Designing a minibinder for an Asp23/Gls24 family envelope stress response protein

The target is an Asp23/Gls24 family envelope stress response protein, or possibly one domain of it: MRAVPAEGLAPAAHRGVLQIGGRVVEKIAARAAREATTEVAPDTVLRAPKAGATMHHDHATVNLDVDVPYPGPVVEIARTIRQRVRADVEYLTGMPVVRVDVTVARLTRGGHGKRRVQ

The starting binder is: DEDDEDEDDEDDEEFDELLFRYAKQFAEFYEKFYKKYGKPVSREMRMLVLYQLDKQYKKKKIKNLVFDADKLEKLILNGKSPEEIVKEMFGLQ

Predicted complex (target, then binder):
Amino acid sequence: MRAVPAEGLAPAAHRGVLQIGGRVVEKIAARAAREATTEVAPDTVLRAPKAGATMHHDHATVNLDVDVPYPGPVVEIARTIRQRVRADVEYLTGMPVVRVDVTVARLTRGGHGKRRVQ
Amino acid sequence: DEDDEDEDDEDDEEFDELLFRYAKQFAEFYEKFYKKYGKPVSREMRMLVLYQLDKQYKKKKIKNLVFDADKLEKLILNGKSPEEIVKEMFGLQ
């Protein structure tokens, strides 16, 4: 039973919904990417990630341009960002995300390669 | 304050932080709603609520920053539209 089936806007695939959902997914993805990069690189000032989203009937794809700190595990960081952004977007919007493409736009010198004071 | 009135769409990241935080509160609510009533809020409804919040926030007319889950539950059960939900939840026109 659907109590509120979006009566004000039908889920018509041939009108409008693609433009509306895309902006929201894009903004959520960019912010999720920023939080993921902050978690993996808390000591590095990075530019805000850019995100794009392509909306389909039942799913979305997301593309990200991110900066990654160097030196460091660049591939592992990109994988973490990909996984977290997919999970966050799916959770926050309810839209399945079948692909998150992460492009490392720049390697940013900012992490000190040394261990931190513990 | 020379270019912000026309170009602040370029600075969506400040607005994105609040949108993201409210999206988390909505998502947590929808999980509890499903657990309580055995039926989900539709994907389309969820997306449109986020869209209306993002759209209305750009106008900087949000007057209520507290997420009131009990109010949201009543609005949903009374069949309110996404636009009405956002207006009532956040004190908007």
């Amino acid at each position: 039973m659907r109590a509120v089936p979006a009566e004000g806007l039908a889920p018509a695939a041939h009108r409008g919904v693609l433009q509306i959902g895309g902006r929201v997914v894009e903004k959520i993805a960019a912010r999720a990417a920023r939080e993921a990069t902050t978690e993996v690189a808390p000591d590095t000032v990075l530019r805000a990630p850019k995100a794009g989203a392509t909306m389909h009937h039942d799913h979305a794809t997301v593309n990200l341009d991110v900066d990654v700190p160097y030196p460091g595990p660049v591939v592992e960081i990109a994988r973490t960002i990909r996984q977290r952004v997919r999970a966050d977007v799916e959770y926050l919007t309810g839209m399945p995300v079948v692909r998150v493409d992460v492009t490392v736009a720049r390697l940013t010198r900012g992490g000190h390669g040394k261990r931190r004071v513990q | 304050d020379e270019d912000d009135e026309d170009e602040d769409d370029e600075d969506d990241e400040e607005f994105d932080e609040l949108l993201f935080r409210y999206a988390k509160q909505f998502a947590e609510f929808y999980e509890k709603f499903y657990k309580k009533y055995g039926k989900p809020v539709s994907r389309e409804m969820r997306m449109l609520v986020l869209y209306q919040l993002d759209k209305q926030y750009k106008k900087k007319k949000i007057k209520n920053l507290v997420f009131d889950a009990d109010k949201l539950e009543k609005l949903i059960l009374n069949g309110k539209s996404p636009e009405e939900i956002v207006k009532e939840m956040f004190g908007l026109q």

All structures and effects on binding described here are computed, and none has been tested by experiment.

The first step is L50Y/I76W, with the starting binder as the template. The binder's L50 rests against target V24 and T93, while I76 has no stable contact. By the model, the variant is far less likely to bind. Y50 keeps V24 but trades T93 for a hydrogen bond to the L92 backbone, and binder M47 loses V25. The ring may be too bulky here, though W76, still off the interface, could also disturb the binder's fold.

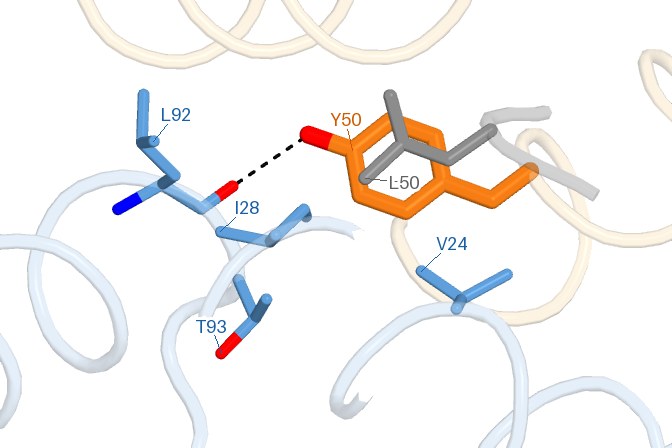
L50Y near target V24, I28, L92 and T93, with the old side chain gray, the new one orange and target residues blue. Each close-up shows one of several predicted models, with close polar atoms joined by dashes; the text follows the consensus of the predictions, so the two can differ.

Next comes A27S/L50I/D54N. Binder A27 touches target Y91 and L92, L50 touches V24 and T93, and D54 forms a salt bridge with K27. Predicted binding becomes less likely. The binder shifts, I50 adds target M55, and S27 and N54 hydrogen-bond to the target backbone. These gains perhaps fail to repay the lost salt bridge.

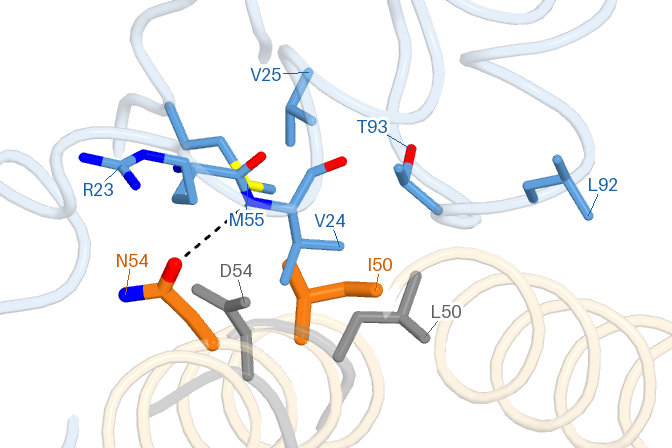
L50I and D54N near target R23, V24, M55 and T93, with the old binder laid onto the new pose.

In E31Y/S42W, binder E31 starts out hydrogen-bonded to target Y91, and S42 lies in a loop without lasting contact. The model finds this pair much less likely to bind. Neither new ring settles on the target, the binder moves, and its F20 loses A32. Losing the bond to Y91 is one plausible cause.

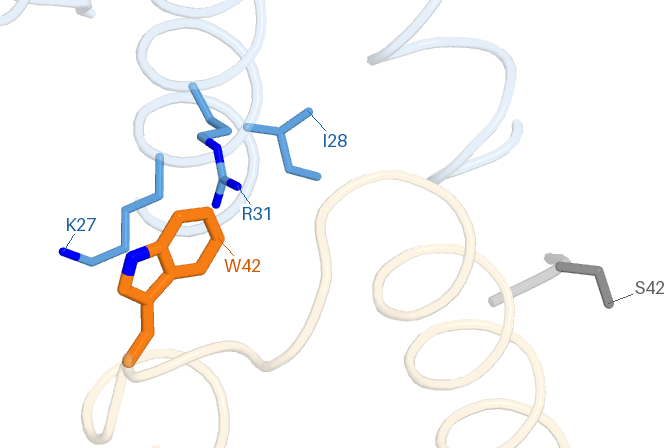
S42W and target K27, I28 and R31, with the old binder laid onto the new pose.

E13Q/R46H/L50N replaces the binder's salt bridge to target R34, its hydrogen bond to the Y91 backbone and its leucine against V24 and T93, respectively. The predicted chance of binding hardly changes, and the template stays. Q13 makes no stable contact, H46 meets G94, and N50 bonds to the T93 backbone. In the shifted pose, a new hydrogen bond from binder Y57 to target K27 may help offset the losses.

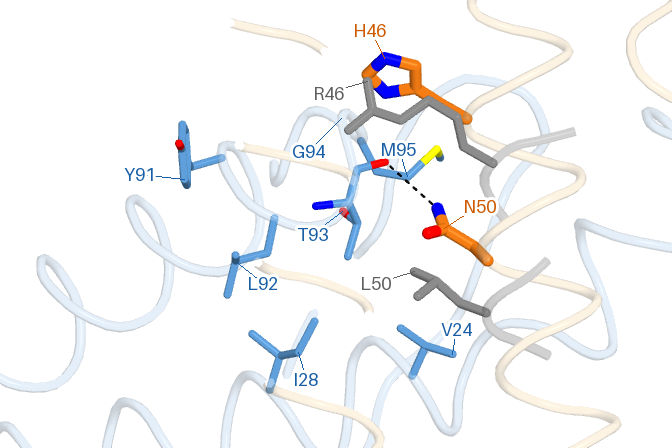
R46H and L50N near target V24, Y91, T93 and G94.

A27E/L48A changes the binder alanine lying against target Y91 and L92, and a leucine that grazes I20. Binding is far less likely in the model. E27 keeps both neighbors, but A48 has no steady partner and binder R46 loses its bond to Y91. A charged group may sit poorly where a methyl fitted, and trimming L48 could add to the cost.

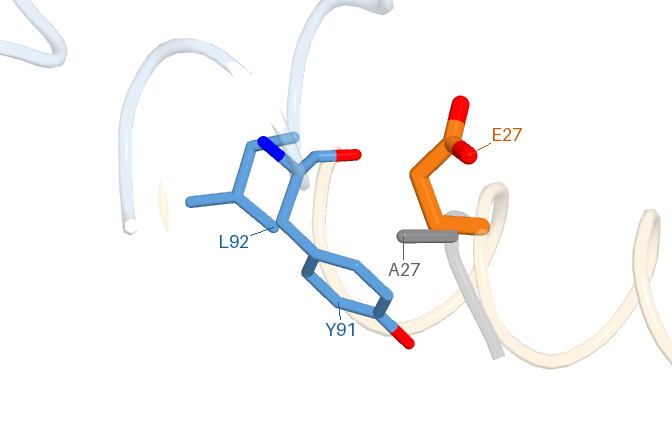
A27E beside target Y91 and L92.

The same alanine changes in A27E/E31R/Y51E, along with binder E31, bonded to target Y91, and Y51, which lies against I20. This variant is predicted to be less likely to bind. The pose changes: E27 only brushes Y91, R31 has no stable contact, and E51 reaches G21 and V24. The loosened hold on Y91 is a possible explanation.

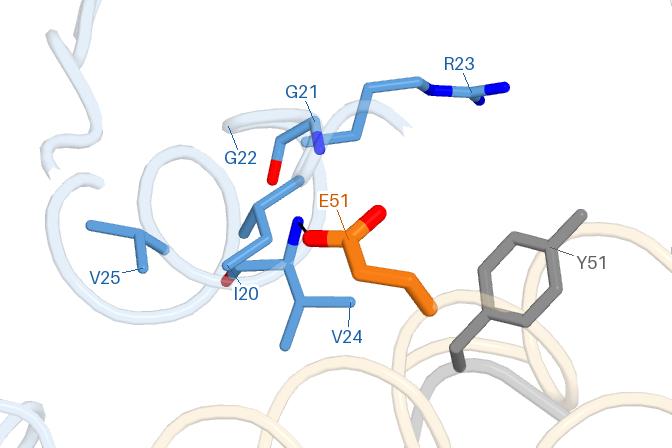
Y51E near target I20, G21 and V24.

D12E/E44Q alters two binder residues with no steady partner on the target. The model rates it about as likely to bind as the template, which is retained. Q44 hydrogen-bonds to target H14 and E12 skims K27, but these peripheral contacts seem to add little.

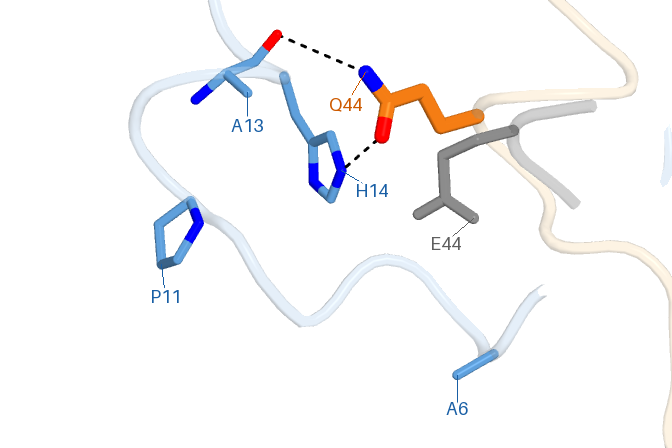
E44Q near target P11, A13 and H14.

With E13Q/A23K, the affected binder residues are the glutamate paired with target R34 and an alanine against L92. The modeled likelihood of binding falls. K23 forms salt bridges with target E35 and D88, but the binder shifts, F20 loses I28, and Q13 leaves R34. Accommodating the long lysine may cost more than its charge earns.

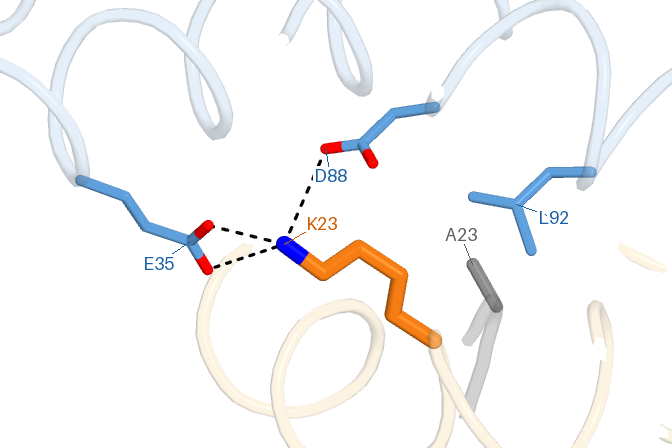
A23K near target E35, D88 and L92, with the old binder laid onto the new pose.

E13D/S42L/E44V shortens that partner of target R34 and makes two noncontacting binder residues hydrophobic. By the model, binding is far less likely. No reliable bound arrangement emerges, so there are no contacts to explain why.

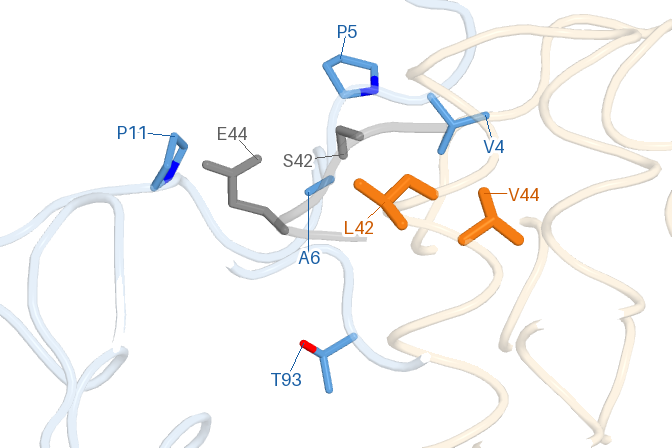
S42L and E44V near target V4, P5, A6 and P11, with the variant laid onto the earlier design's pose.

The next step is D16E/F20K/R43N. Binder D16 touches target K27, F20 sits among I28, R31, A32, E35 and L92, and R43 lies along G94 to P96. The predicted likelihood of binding stays about level, so the template is unchanged. E16 keeps K27 and N43 keeps only G94. K20 loses I28 but retains the ring's other neighbors and forms salt bridges with E35 and D88, suggesting that a long, positive side chain can partly stand in for the ring.

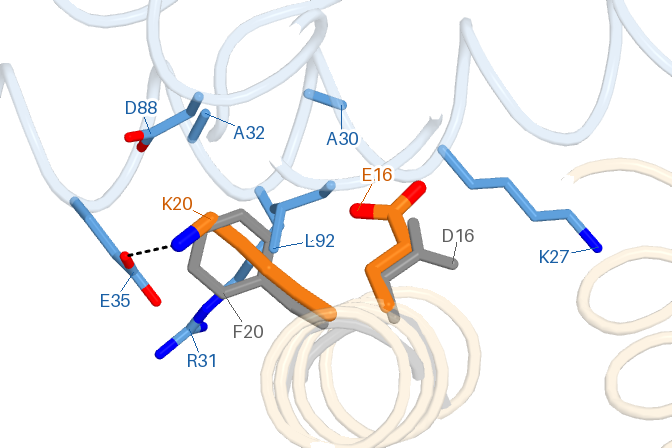
F20K and D16E near target K27, R31, E35, D88 and L92.

E31L/L50M swaps out the binder's hydrogen-bond partner for target Y91 and its leucine on V24 and T93. The result is less likely to bind, according to the model. M50 preserves the leucine's contacts, but L31 cannot hydrogen-bond through its side chain and only grazes Y91. That may be why the binder shifts, with F20 losing A32 and E35.

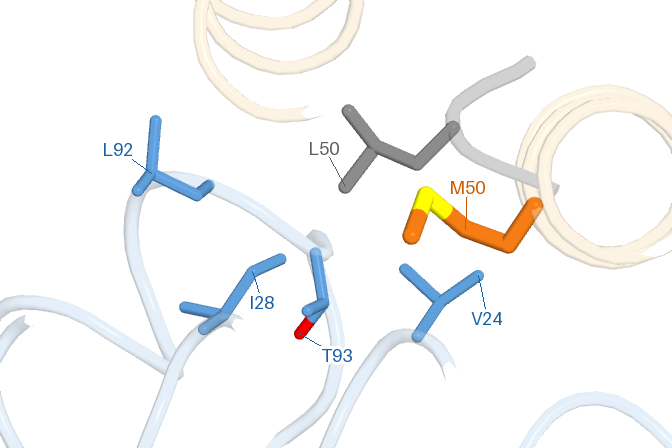
L50M near target V24, I28, L92 and T93.

In E31D/K58R/N78E, binder E31 bonds to target Y91, K58 sits near the like-charged R23 and K27, and N78 is off the interface. The model judges this design more likely to bind, and it becomes the template. D31 keeps the hydrogen bond with a shorter side chain. R58 leans on R23 and is no longer close to K27, E78 stays uninvolved, and binder D54 now pairs with R23 instead of K27. Reduced repulsion or a less flexible bond to Y91 could help, but no substitution is isolated.

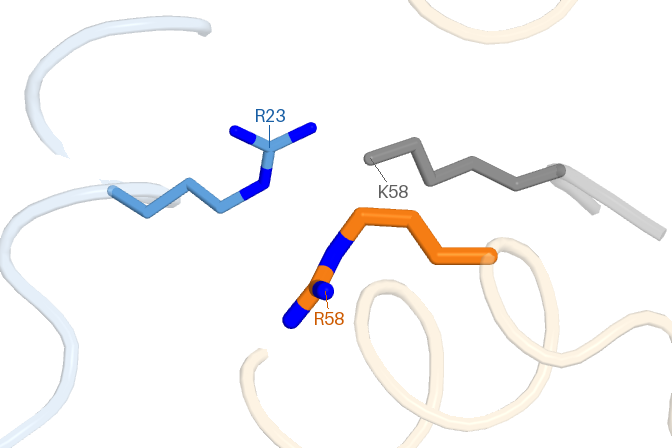
K58R beside target R23.

K39I/M47I/L48M is made on this new template, where binder K39 has no stable contact, M47 touches target G21, T93 and M95, and L48 touches I20. Binding becomes less likely by the model. I47 retains the methionine's partners and M48 moves to V17, but the pose shifts and binder L50 loses T93. The branched isoleucine may seat the second helix less well.

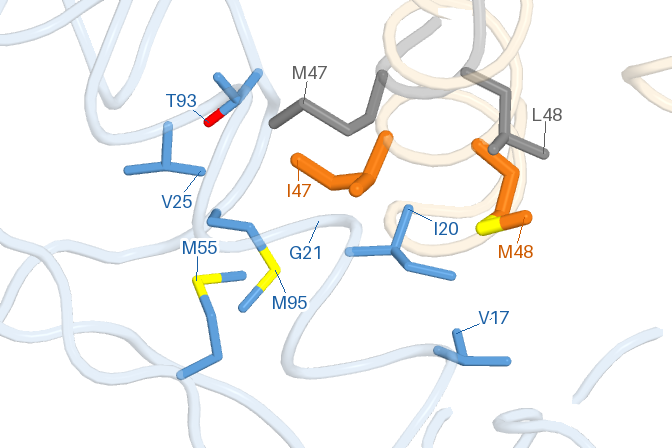
M47I and L48M near target V17, I20, G21, T93 and M95.

F20V/D54Q replaces the binder ring lying between target I28, R31, A32, E35 and L92, and the aspartate paired with R23. The model gives it a lower chance of binding. V20 reaches only I28 and R31, and Q54 loses the salt bridge and just skims K27. Both the emptied space and the missing charge probably cost something.

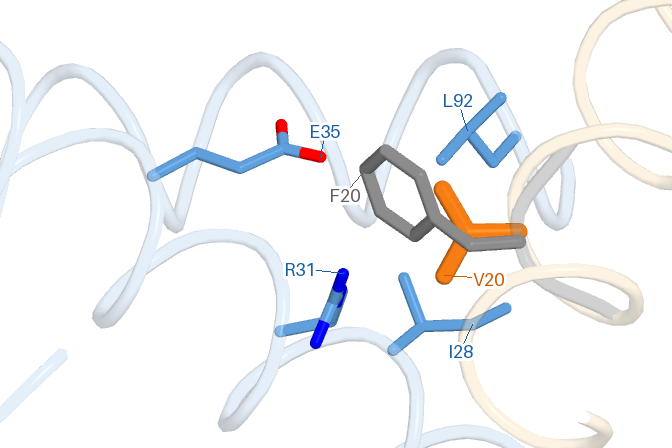
F20V near target I28, R31, E35 and L92, with the old binder laid onto the new pose.

R43Y/R46S removes binder arginines that rest on target G94 and P96 and bond to the Y91 backbone, respectively. This pair is less likely to bind in the prediction. Y43 reaches further, to H57 and D58, while S46 scarcely meets T93. The binder moves and its F20 loses I28 and A32, which may outweigh the gains at the edge.

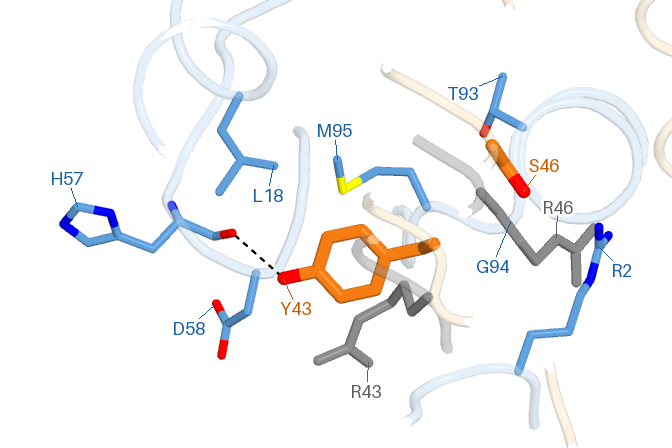
R43Y and R46S near target H57, D58, T93 and G94, with the old binder laid onto the new pose.

In E17K/K39I/M47I, binder E17 starts with a salt bridge to target R31, K39 is free, and M47 lies on G21, T93 and M95. The modeled chance of binding drops. K17 puts a positive charge against R31, which is probably unfavorable, and I39 grazes V4. I47 keeps its neighbors, yet the pose again shifts and binder L50 again loses T93.

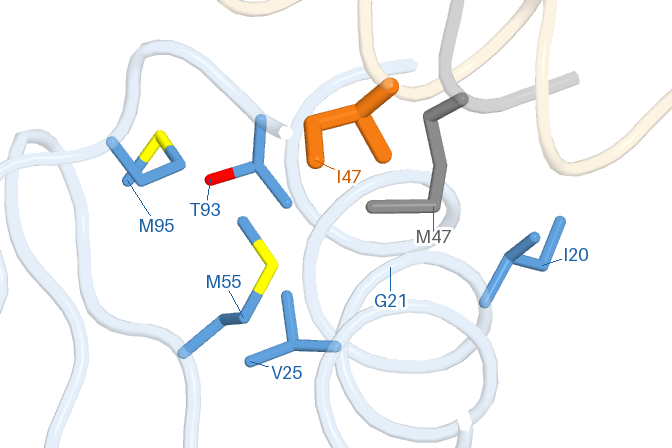
M47I near target G21, V25, T93 and M95.

E28I/R46L changes a binder glutamate that brushes target Y91 and the arginine bonded to that residue's backbone. The model makes binding far less likely. I28 still only brushes Y91, L46 has no stable contact, and the shifted binder loses contacts with T93, M95 and P96. Since histidine at 46 was tolerated in another combination, the trouble may be the lack of any useful contact from this position.

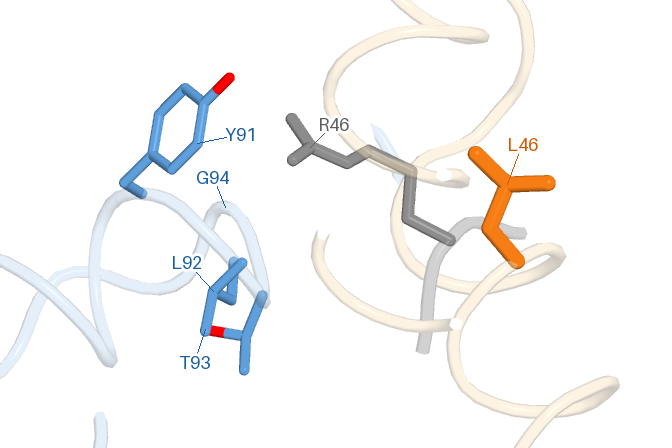
R46L near target Y91, L92, T93 and G94.

F20W/E28K changes the binder phenylalanine among target I28, R31, A32, E35 and L92, and the glutamate at the edge of Y91. This variant is more likely to bind, by the model, and becomes the template. W20 keeps all the ring's neighbors, while binder L19 gains V24 and I28 and M47 gains V24. The larger ring plausibly fills the site better, although K28, still only grazing Y91, may contribute through its charge.

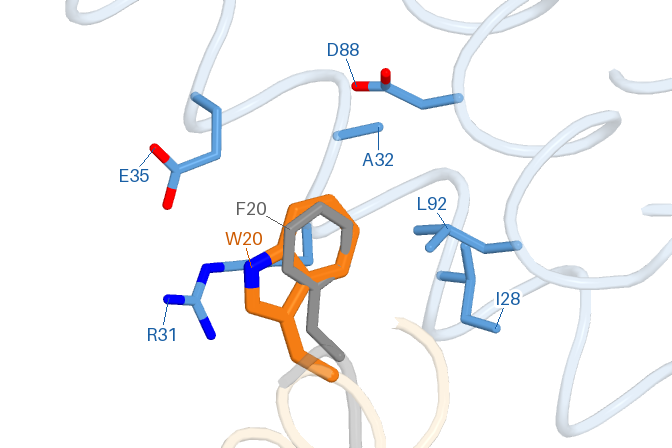
F20W among target I28, R31, A32, E35, D88 and L92.

That design is the best overall, carrying F20W/E28K/E31D/K58R/N78E. It has a confidently predicted interface and, by the model, is far more likely to bind than the starting binder.

Its sequence is: DEDDEDEDDEDDEEFDELLWRYAKQFAKFYDKFYKKYGKPVSREMRMLVLYQLDKQYRKKKIKNLVFDADKLEKLILEGKSPEEIVKEMFGLQ

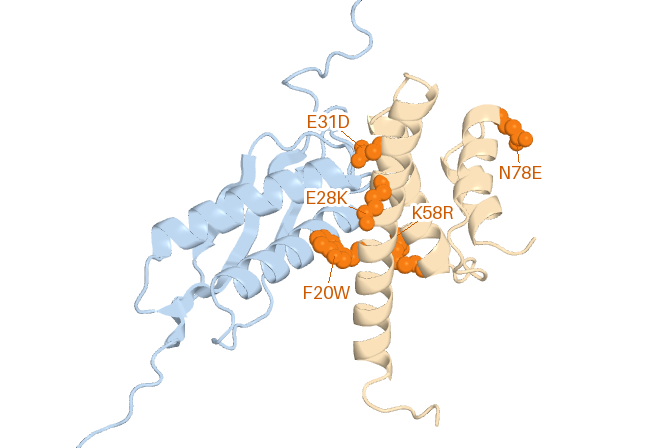
The final complex, with the target pale blue, the binder pale orange and side chains that differ from the start as orange spheres.

For this target, the predictions favor a large side chain at binder position 20, with tryptophan the best supported, spanning target I28, R31, A32, E35 and L92. Nearby, they favor alanines at 23 and 27 against L92, and an acidic residue at 31 to hydrogen-bond with Y91. Binder L19, M47, L50 and Y51 cover the largely nonpolar surface around target I20, V24, V25 and T93, and R43 rests on the G94 to P96 loop. Acidic residues at binder positions 16, 17 and 54 complement target K27, R31 and R23.

The predictions disfavor variants with valine at binder position 20, long charged residues at 23 or 27, a nonacidic residue at 31 or 54, lysine at 17, serine or leucine at 46, isoleucine at 47 or tyrosine at 50. Each was tested alongside other substitutions, so these are patterns rather than isolated effects. New polar contacts were seldom enough when they came with a displaced binder.